Scientist: The target is an Acidobacteriota protein containing a helix-hairpin-helix DNA-binding motif: MRVTAIVLLIINLNTASVQQLQSLPGIGPALARRIVDFREKNHGFKRVEELLAVPGISEKRWRAIRDKVEVTPVGGNQAGVSGPHSPPRLLCELCEEGNITE

The starting binder is an antibody Fv: VH: EVQLQESGPGLVQPSQSLSITCTVSGFSLSDYFIHWVRQSPGKGLEWLGVIYLGGITKYNAAFISRLSISKDNSKSQVFFKMNSLQTNDTAIYFCVRANIDDLTFDYWGQGTLVTVSA VL: DVLMTQTPLSLPVSLGDQASISCRSSQTLLDFEGEADPEWYLQKPGQSPKLLIYKTSKRASGVPDRFSGSGSGTDFTLKISRVEAADLGVYYCFQGLNSPPTFGGGTKLEIK

In silico complex, binder last:
Amino acid sequence: MRVTAIVLLIINLNTASVQQLQSLPGIGPALARRIVDFREKNHGFKRVEELLAVPGISEKRWRAIRDKVEVTPVGGNQAGVSGPHSPPRLLCELCEEGNITE
Amino acid sequence: EVQLQESGPGLVQPSQSLSITCTVSGFSLSDYFIHWVRQSPGKGLEWLGVIYLGGITKYNAAFISRLSISKDNSKSQVFFKMNSLQTNDTAIYFCVRANIDDLTFDYWGQGTLVTVSA
Amino acid sequence: DVLMTQTPLSLPVSLGDQASISCRSSQTLLDFEGEADPEWYLQKPGQSPKLLIYKTSKRASGVPDRFSGSGSGTDFTLKISRVEAADLGVYYCFQGLNSPPTFGGGTKLEIK
Repeated sequence: MRVTAIVLLIINLNTASVQQLQSLPGIGPALARRIVDFREKNHGFKRVEELLAVPGISEKRWRAIRDKVEVTPVGGNQAGVSGPHSPPRLLCELCEEGNITE
Repeated sequence: EVQLQESGPGLVQPSQSLSITCTVSGFSLSDYFIHWVRQSPGKGLEWLGVIYLGGITKYNAAFISRLSISKDNSKSQVFFKMNSLQTNDTAIYFCVRANIDDLTFDYWGQGTLVTVSA
Repeated sequence: DVLMTQTPLSLPVSLGDQASISCRSSQTLLDFEGEADPEWYLQKPGQSPKLLIYKTSKRASGVPDRFSGSGSGTDFTLKISRVEAADLGVYYCFQGLNSPPTFGGGTKLEIK
């Protein structure tokens, strides 16, 4: 219940509601709906970078939210957060588990 | 040393297609976004599009019907193709690296002049 | 599209003078945290543009402190406190907060 504060720190793009997505900086109702529409059309997000394909998400908005979101890992990798020197684990199919720290 | 270098045809006839190759060195295309910008006397600097790390592209709406960007990470090359050129497409075309952390255009190629003339 | 309007179009100066270049956006350039995010680029003769200033007032690596940026909302300024020959060229303001990214029309800094 109030443990959702941890969920609000890291939001899963593949399971978040329209309301939960609106807790992200610069994400209003229309943009949150577009994010959900994208994931339904594309069978989920495979990488956080795919947010850049959503109409209305600029690179600067994506940069502001990329560390506040995660995706369900693909291929057995569990990391949805960035590694130490690379962008958020956008190529997780070949990723080794990095330093996943908050 | 970070470098980007455009290689294009120079002269193109109206209604034909333009292909430019951007070859990069000093960094990996798997780590940086590559943008395309052109510079013309009539419109100055215009953003054309971008290719992201995983190959997703975004294009300026004014060009989306005739523009295609792709890349080959193993060759360190980004490919720009624009169809149906007209004389007002005469410009210097740049490939540009965006810093992933602050998204600034931190390195630009030298540009390649493309002239569209009958 | 966000229109970026620069003035003046041409700015003749003597070496050692202060130079001031204005950029006005057709929309407020504040992100949802209240931060303005215009950038400034310099294109020297025969060269590609290079980043000078980002996030309104932050200097890129290697940019001398005689360059300063300021402004808010829709009105932004680049100042050069003591113009040197190496500063000659065309200055562009830029916004990337709203899609598509757009540049100003440029201001040519030249010695009379």

Where do they meet?

Colleague: Mainly along the target's helices and connecting loop from Glu49 to Arg66. Binder residues carry HC or LC, for heavy or light chain, numbered sequentially along each; unlabelled residues are the target's. All structures, and all verdicts on binding, come from computation rather than measurement.

Scientist: The first trial puts phenylalanine in place of HC Tyr52, valine in place of HC Leu53 and asparagine in place of HC Leu103. The tyrosine hydrogen-bonds to Glu59, HC Leu53 touches Glu49, and HC Leu103 lies against Glu59, Lys60 and Arg63. What happens?

Colleague: Predicted binding is greatly reduced. No reliable pose emerges, so the contacts cannot explain why.

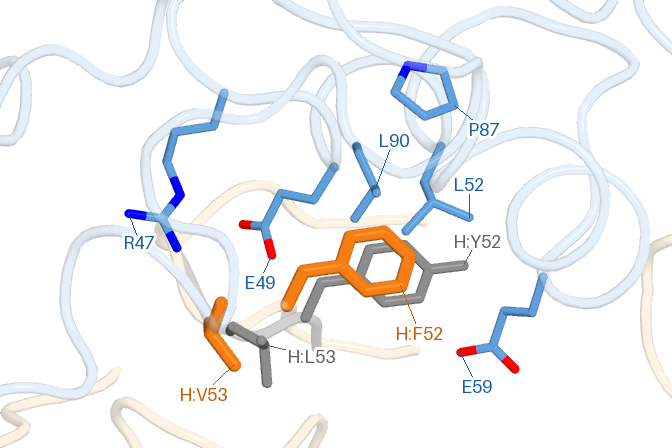
Phenylalanine at HC 52 and valine at HC 53 near Glu49, Leu52 and Glu59, with old side chains gray, new ones orange and target residues blue. Only one of the repeated predictions is pictured each time, with dashes for its possible hydrogen bonds; some don't hold up in repeat predictions, and the text doesn't count them.

Scientist: What about asparagine in place of LC Gly96, which grazes Ser58 and Lys60?

Colleague: The modelled interface improves. Asparagine hydrogen-bonds to Glu59, probably supplying a polar partner that glycine cannot. This becomes the parent, the best design so far, on which further edits are made.

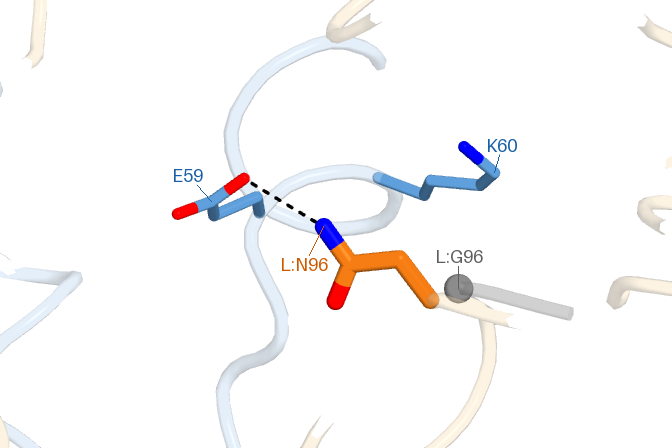
Asparagine at LC 96 with Glu59 and Lys60.

Scientist: Next are leucine in place of HC Gly54, whose backbone bonds to Glu49, and aspartate in place of LC Glu35, which brushes Arg63.

Colleague: Predicted binding is essentially unchanged, so the parent stays. Leucine keeps the bond and rests against Arg47 and Glu49, while aspartate finds no lasting partner. The extra packing brings no evident net gain.

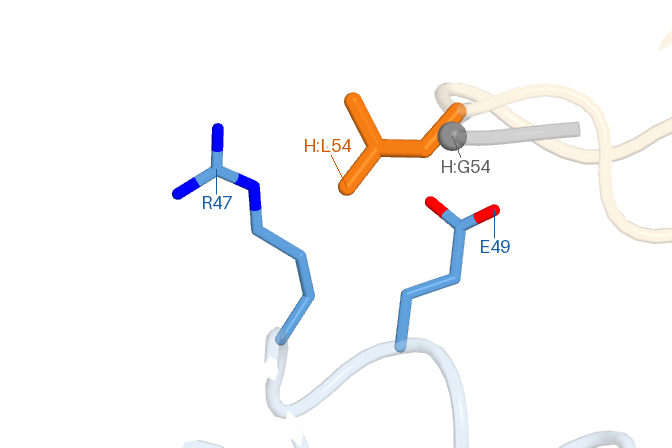
Leucine at HC 54 with Arg47 and Glu49.

Scientist: And tyrosine in place of HC Phe33, asparagine in place of HC Asp102 and valine in place of LC Asn96? The phenylalanine contacts Leu52, Glu59 and Trp62, the aspartate skims Arg63, and LC Asn96 bonds to Glu59.

Colleague: That is expected to be a far weaker binder, with no trustworthy pose. Valine cannot make asparagine's side-chain bond, but any of the edits could be responsible.

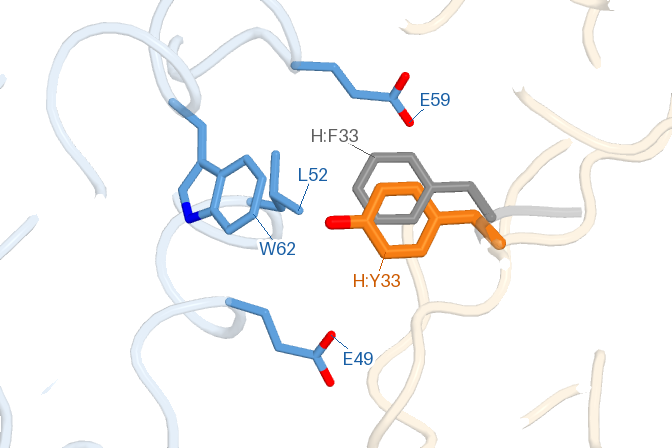
Tyrosine at HC 33 with Glu49, Leu52, Glu59 and Trp62.

Scientist: Consider glycine in place of HC Asp101, which salt-bridges Arg66 and bonds to Arg63 through its backbone, with isoleucine in place of HC Leu103, beside Glu59, Lys60 and Arg63.

Colleague: The pair is predicted to boost binding and is carried forward. The salt bridge goes, but the other contacts survive, and HC Ile100 gains a backbone bond to Arg66. The loop may settle better, though neither edit alone can be credited.

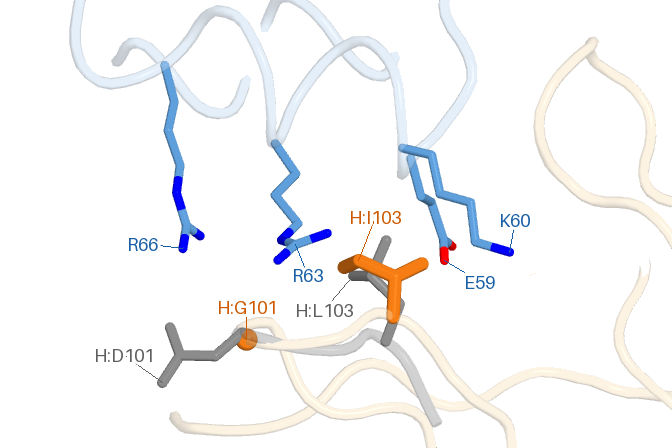
Glycine at HC 101 and isoleucine at HC 103 with Glu59, Lys60, Arg63 and Arg66.

Scientist: Now phenylalanine in place of HC Tyr52, which lies against Glu49, Leu52 and Glu59, and proline in place of HC Lys58, which bonds to the backbone of Leu52, Val54 and Ile57.

Colleague: The modelled interface deteriorates, and both are dropped. Phenylalanine keeps the packing, but proline only grazes Leu52. Losing lysine's hydrogen-bond donor is a plausible cause, though not an isolated one.

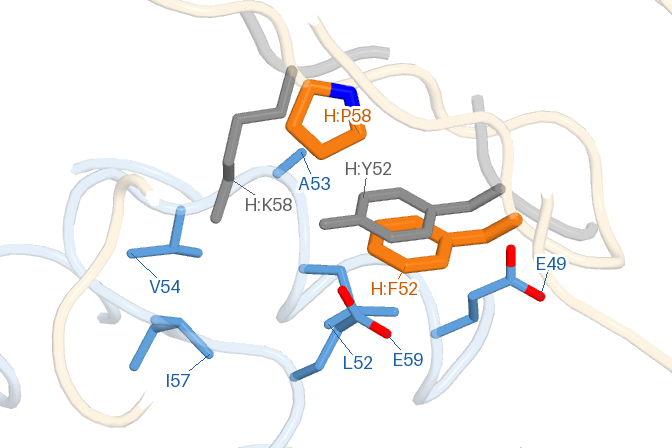
Phenylalanine at HC 52 and proline at HC 58 with Glu49, Leu52, Val54, Ile57 and Glu59.

Scientist: Take serine in place of HC Leu53, valine in place of HC Ile56 and leucine in place of HC Gly101. The old residues touch, respectively, Glu49; Glu49, Glu50 and Ala53; and Arg63.

Colleague: Predicted binding holds about level, leaving the parent in place. Serine bonds to Glu49 through both backbone and side chain, valine retains only Ala53, and leucine's backbone bonds to Arg66 instead of Arg63. Gains and losses may cancel.

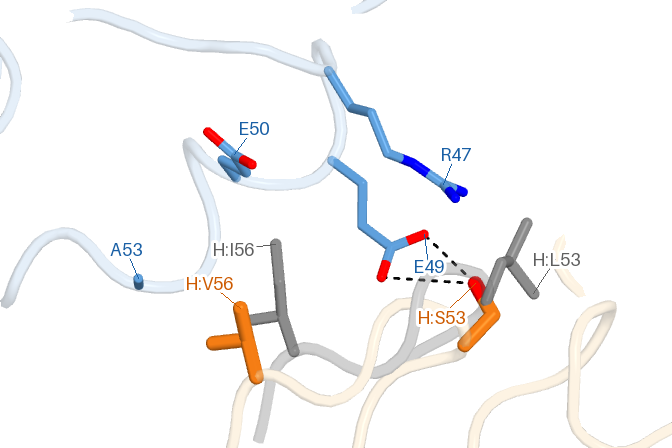
Serine at HC 53 and valine at HC 56 with Glu49, Glu50 and Ala53.

Scientist: How does arginine fare in place of LC Ser99, which sits against Gly56 and Ser58?

Colleague: Predicted binding is about the same, and the edit is not kept. Arginine bonds to the backbone of Leu52 and Ile57 while HC Lys58 loses those very bonds, so one donor seems merely to replace another.

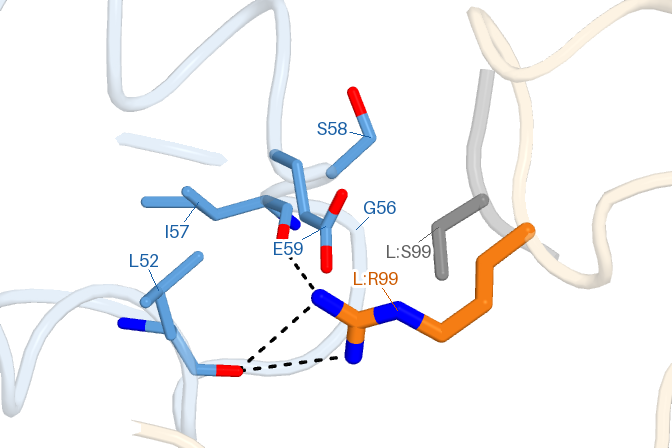
Arginine at LC 99 with Leu52, Gly56, Ile57 and Ser58.

Scientist: And tyrosine in place of HC Gly54, with its backbone bond to Glu49?

Colleague: This is expected to be a stronger binder and becomes the parent. Tyrosine keeps the bond and lies against Arg47 and Glu49. Leucine reaches the same partners, so a flat ring may suit them better, although leucine's accompanying LC edit clouds the comparison.

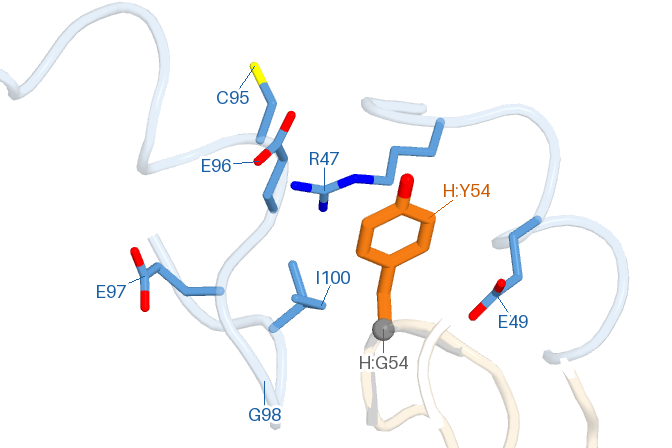
Tyrosine at HC 54 with Arg47 and Glu49, the old binder laid onto the new pose.

Scientist: Then come tryptophan in place of HC Tyr52, arginine in place of HC Leu53 and serine in place of LC Phe32. The tyrosine touches Glu49 and Leu52 and bonds to Glu59; the leucine contacts Glu49; the phenylalanine covers Gly26, Lys60, Arg61 and Ala64.

Colleague: Predicted binding is improved, and all three are adopted. Tryptophan still meets Leu52 and bonds to Glu59, arginine adds a salt bridge to Glu49, and serine only brushes Pro25 and Gly26. The charge pairing may outweigh the lost packing, but this trial cannot separate the edits.

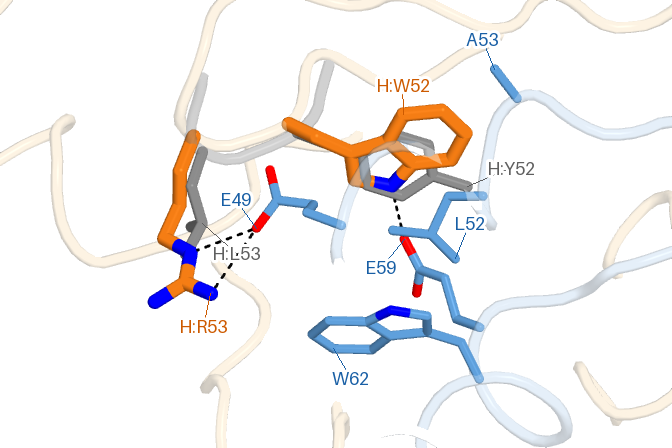
Tryptophan at HC 52 and arginine at HC 53 with Glu49, Leu52 and Glu59.

Scientist: What of glutamine in place of HC Trp52, phenylalanine in place of HC Ile100 and alanine in place of LC Ser99? The tryptophan engages Leu52 and Glu59, the isoleucine's backbone bonds to Arg66, and the serine skims Ser58.

Colleague: The modelled interface deteriorates sharply. Glutamine touches Leu52 without bonding to Glu59, phenylalanine trades the Arg66 bond for contact with Trp62, and alanine rests on Gly56 and Ser58. The new packing apparently cannot make up for the lost bonds.

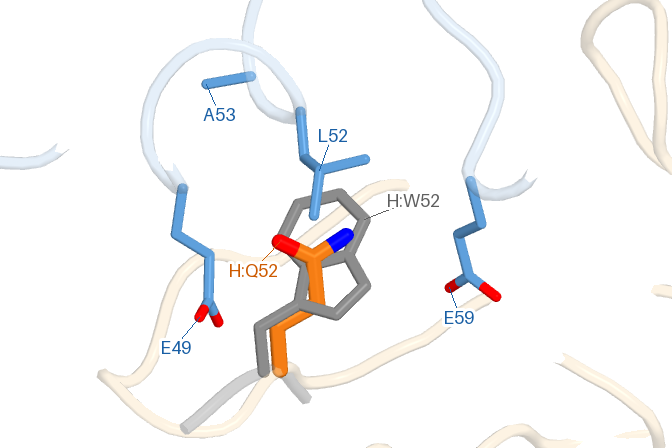
Glutamine at HC 52 with Glu49, Leu52 and Glu59.

Scientist: Suppose histidine goes in place of HC Arg53, which holds Glu49 by packing, a backbone bond and a salt bridge.

Colleague: That edit alone is predicted to diminish binding greatly. Histidine still touches Glu49, but both polar links vanish, and HC Phe33 slips off Glu49 and Leu52. A shorter, mostly neutral ring probably cannot hold the carboxylate as arginine does.

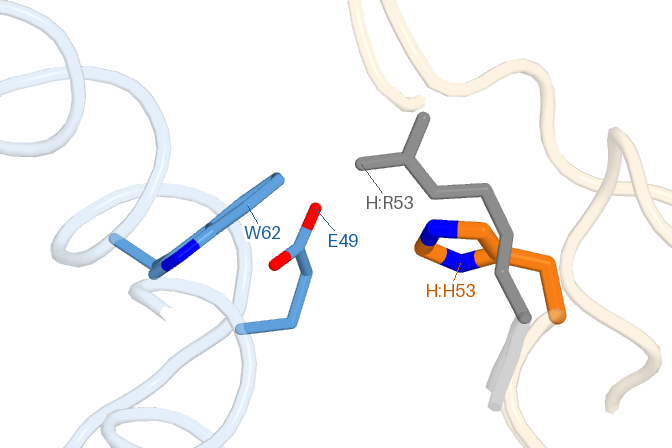
Histidine at HC 53 with Glu49 and Trp62.

Scientist: How about valine in place of HC Ile56, against Glu50, and proline in place of LC Lys55, which touches Arg63 despite their like charges?

Colleague: Predicted binding is much reduced. Valine barely reaches Ala53, proline barely reaches Lys60, and the backbone bonds from HC Gly101 to Arg66 and HC Asp102 to Arg63 disappear. Since valine is tolerated in an earlier combination, proline distorting its loop is the likelier cause.

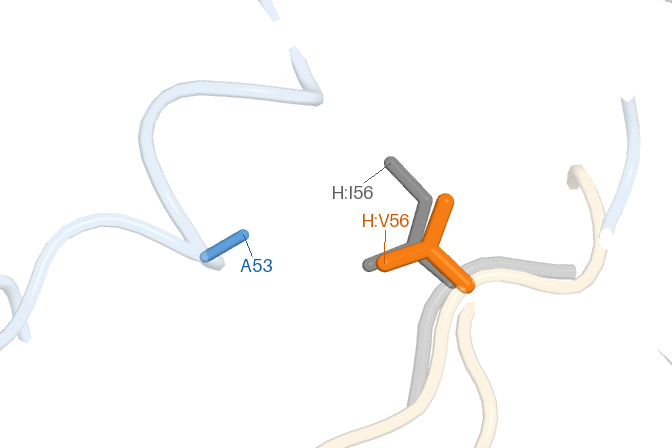
Valine at HC 56 with Ala53, the old binder laid onto the new pose.

Scientist: Another trial has serine in place of HC Arg53, glycine in place of LC Asn96 and isoleucine in place of LC Leu97. The arginine salt-bridges Glu49, the asparagine bonds to Ser58, Glu59 and Lys60, and the leucine contacts Ser58, Lys60 and Arg61.

Colleague: A much weaker binder is expected. Isoleucine preserves leucine's contacts, but serine keeps only the backbone bond to Glu49, and glycine loses asparagine's bonds. Those two losses probably both contribute.

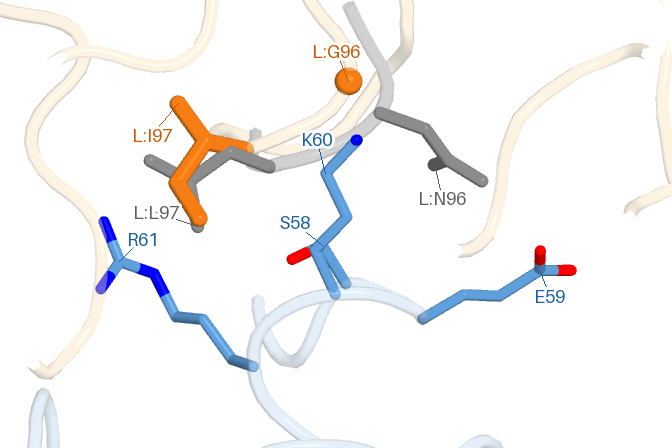
Glycine at LC 96 and isoleucine at LC 97 with Ser58, Glu59, Lys60 and Arg61.

Scientist: And tyrosine in place of HC Arg53, the salt-bridge partner of Glu49?

Colleague: The modelled interface deteriorates severely. Tyrosine merely grazes Glu49 and Trp62, and the backbone bonds to Arg66 go too. As with histidine, a ring seems to cost both the charge pairing and the backbone bond to Glu49, which leucine and serine retain.

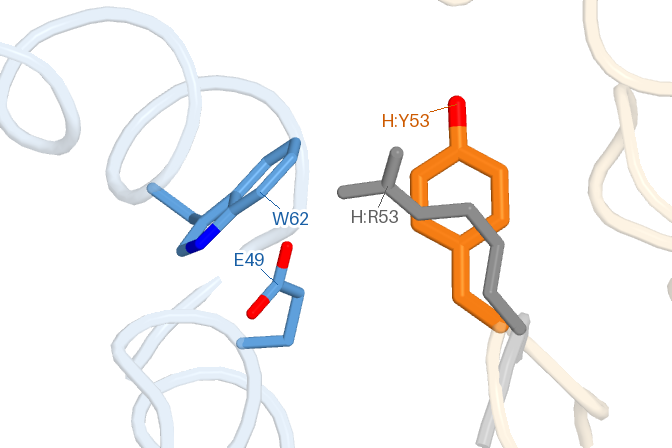
Tyrosine at HC 53 with Glu49 and Trp62.

Scientist: Which design is best overall?

Colleague: The parent carrying HC Trp52, HC Arg53, HC Tyr54, HC Gly101, HC Ile103, LC Ser32 and LC Asn96. Its interface is modelled with confidence, and it is expected to bind far more strongly than the start: VH: EVQLQESGPGLVQPSQSLSITCTVSGFSLSDYFIHWVRQSPGKGLEWLGVIWRYGITKYNAAFISRLSISKDNSKSQVFFKMNSLQTNDTAIYFCVRANIGDITFDYWGQGTLVTVSA VL: DVLMTQTPLSLPVSLGDQASISCRSSQTLLDSEGEADPEWYLQKPGQSPKLLIYKTSKRASGVPDRFSGSGSGTDFTLKISRVEAADLGVYYCFQNLNSPPTFGGGTKLEIK

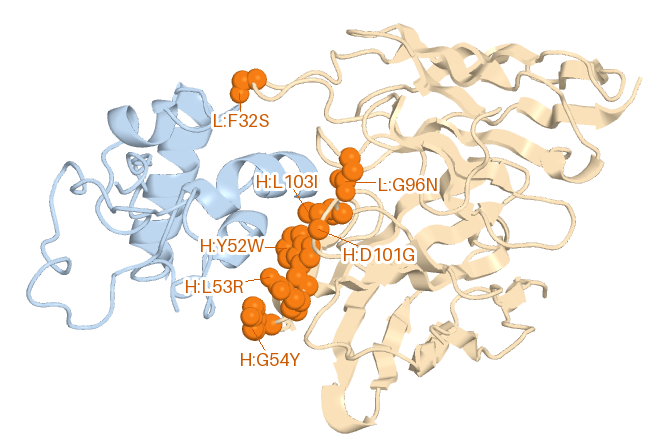
The final complex, with the target pale blue, the binder pale orange and side chains differing from the start as orange spheres.

Scientist: So what does this target want from a binder?

Colleague: The predictions favor partners for its two central glutamates: arginine at HC 53 for Glu49, and hydrogen-bond donors for Glu59, from HC His35, HC Trp52 and LC Asn96. They also favor tyrosine at HC 54 against Arg47 and Glu49. HC Phe33 and HC Ile103 supply hydrophobic packing around Trp62, and LC Leu97 lies against Lys60 and Arg61. LC Asp37 and LC Glu39 pair with Lys60, while the backbone of HC 100 to 102 holds Arg63 and Arg66 without needing an acid at HC 101.

They disfavor histidine or tyrosine at HC 53 and, less certainly because those edits come in combinations, removing the donors to Glu59 or putting proline at HC 58 or LC 55.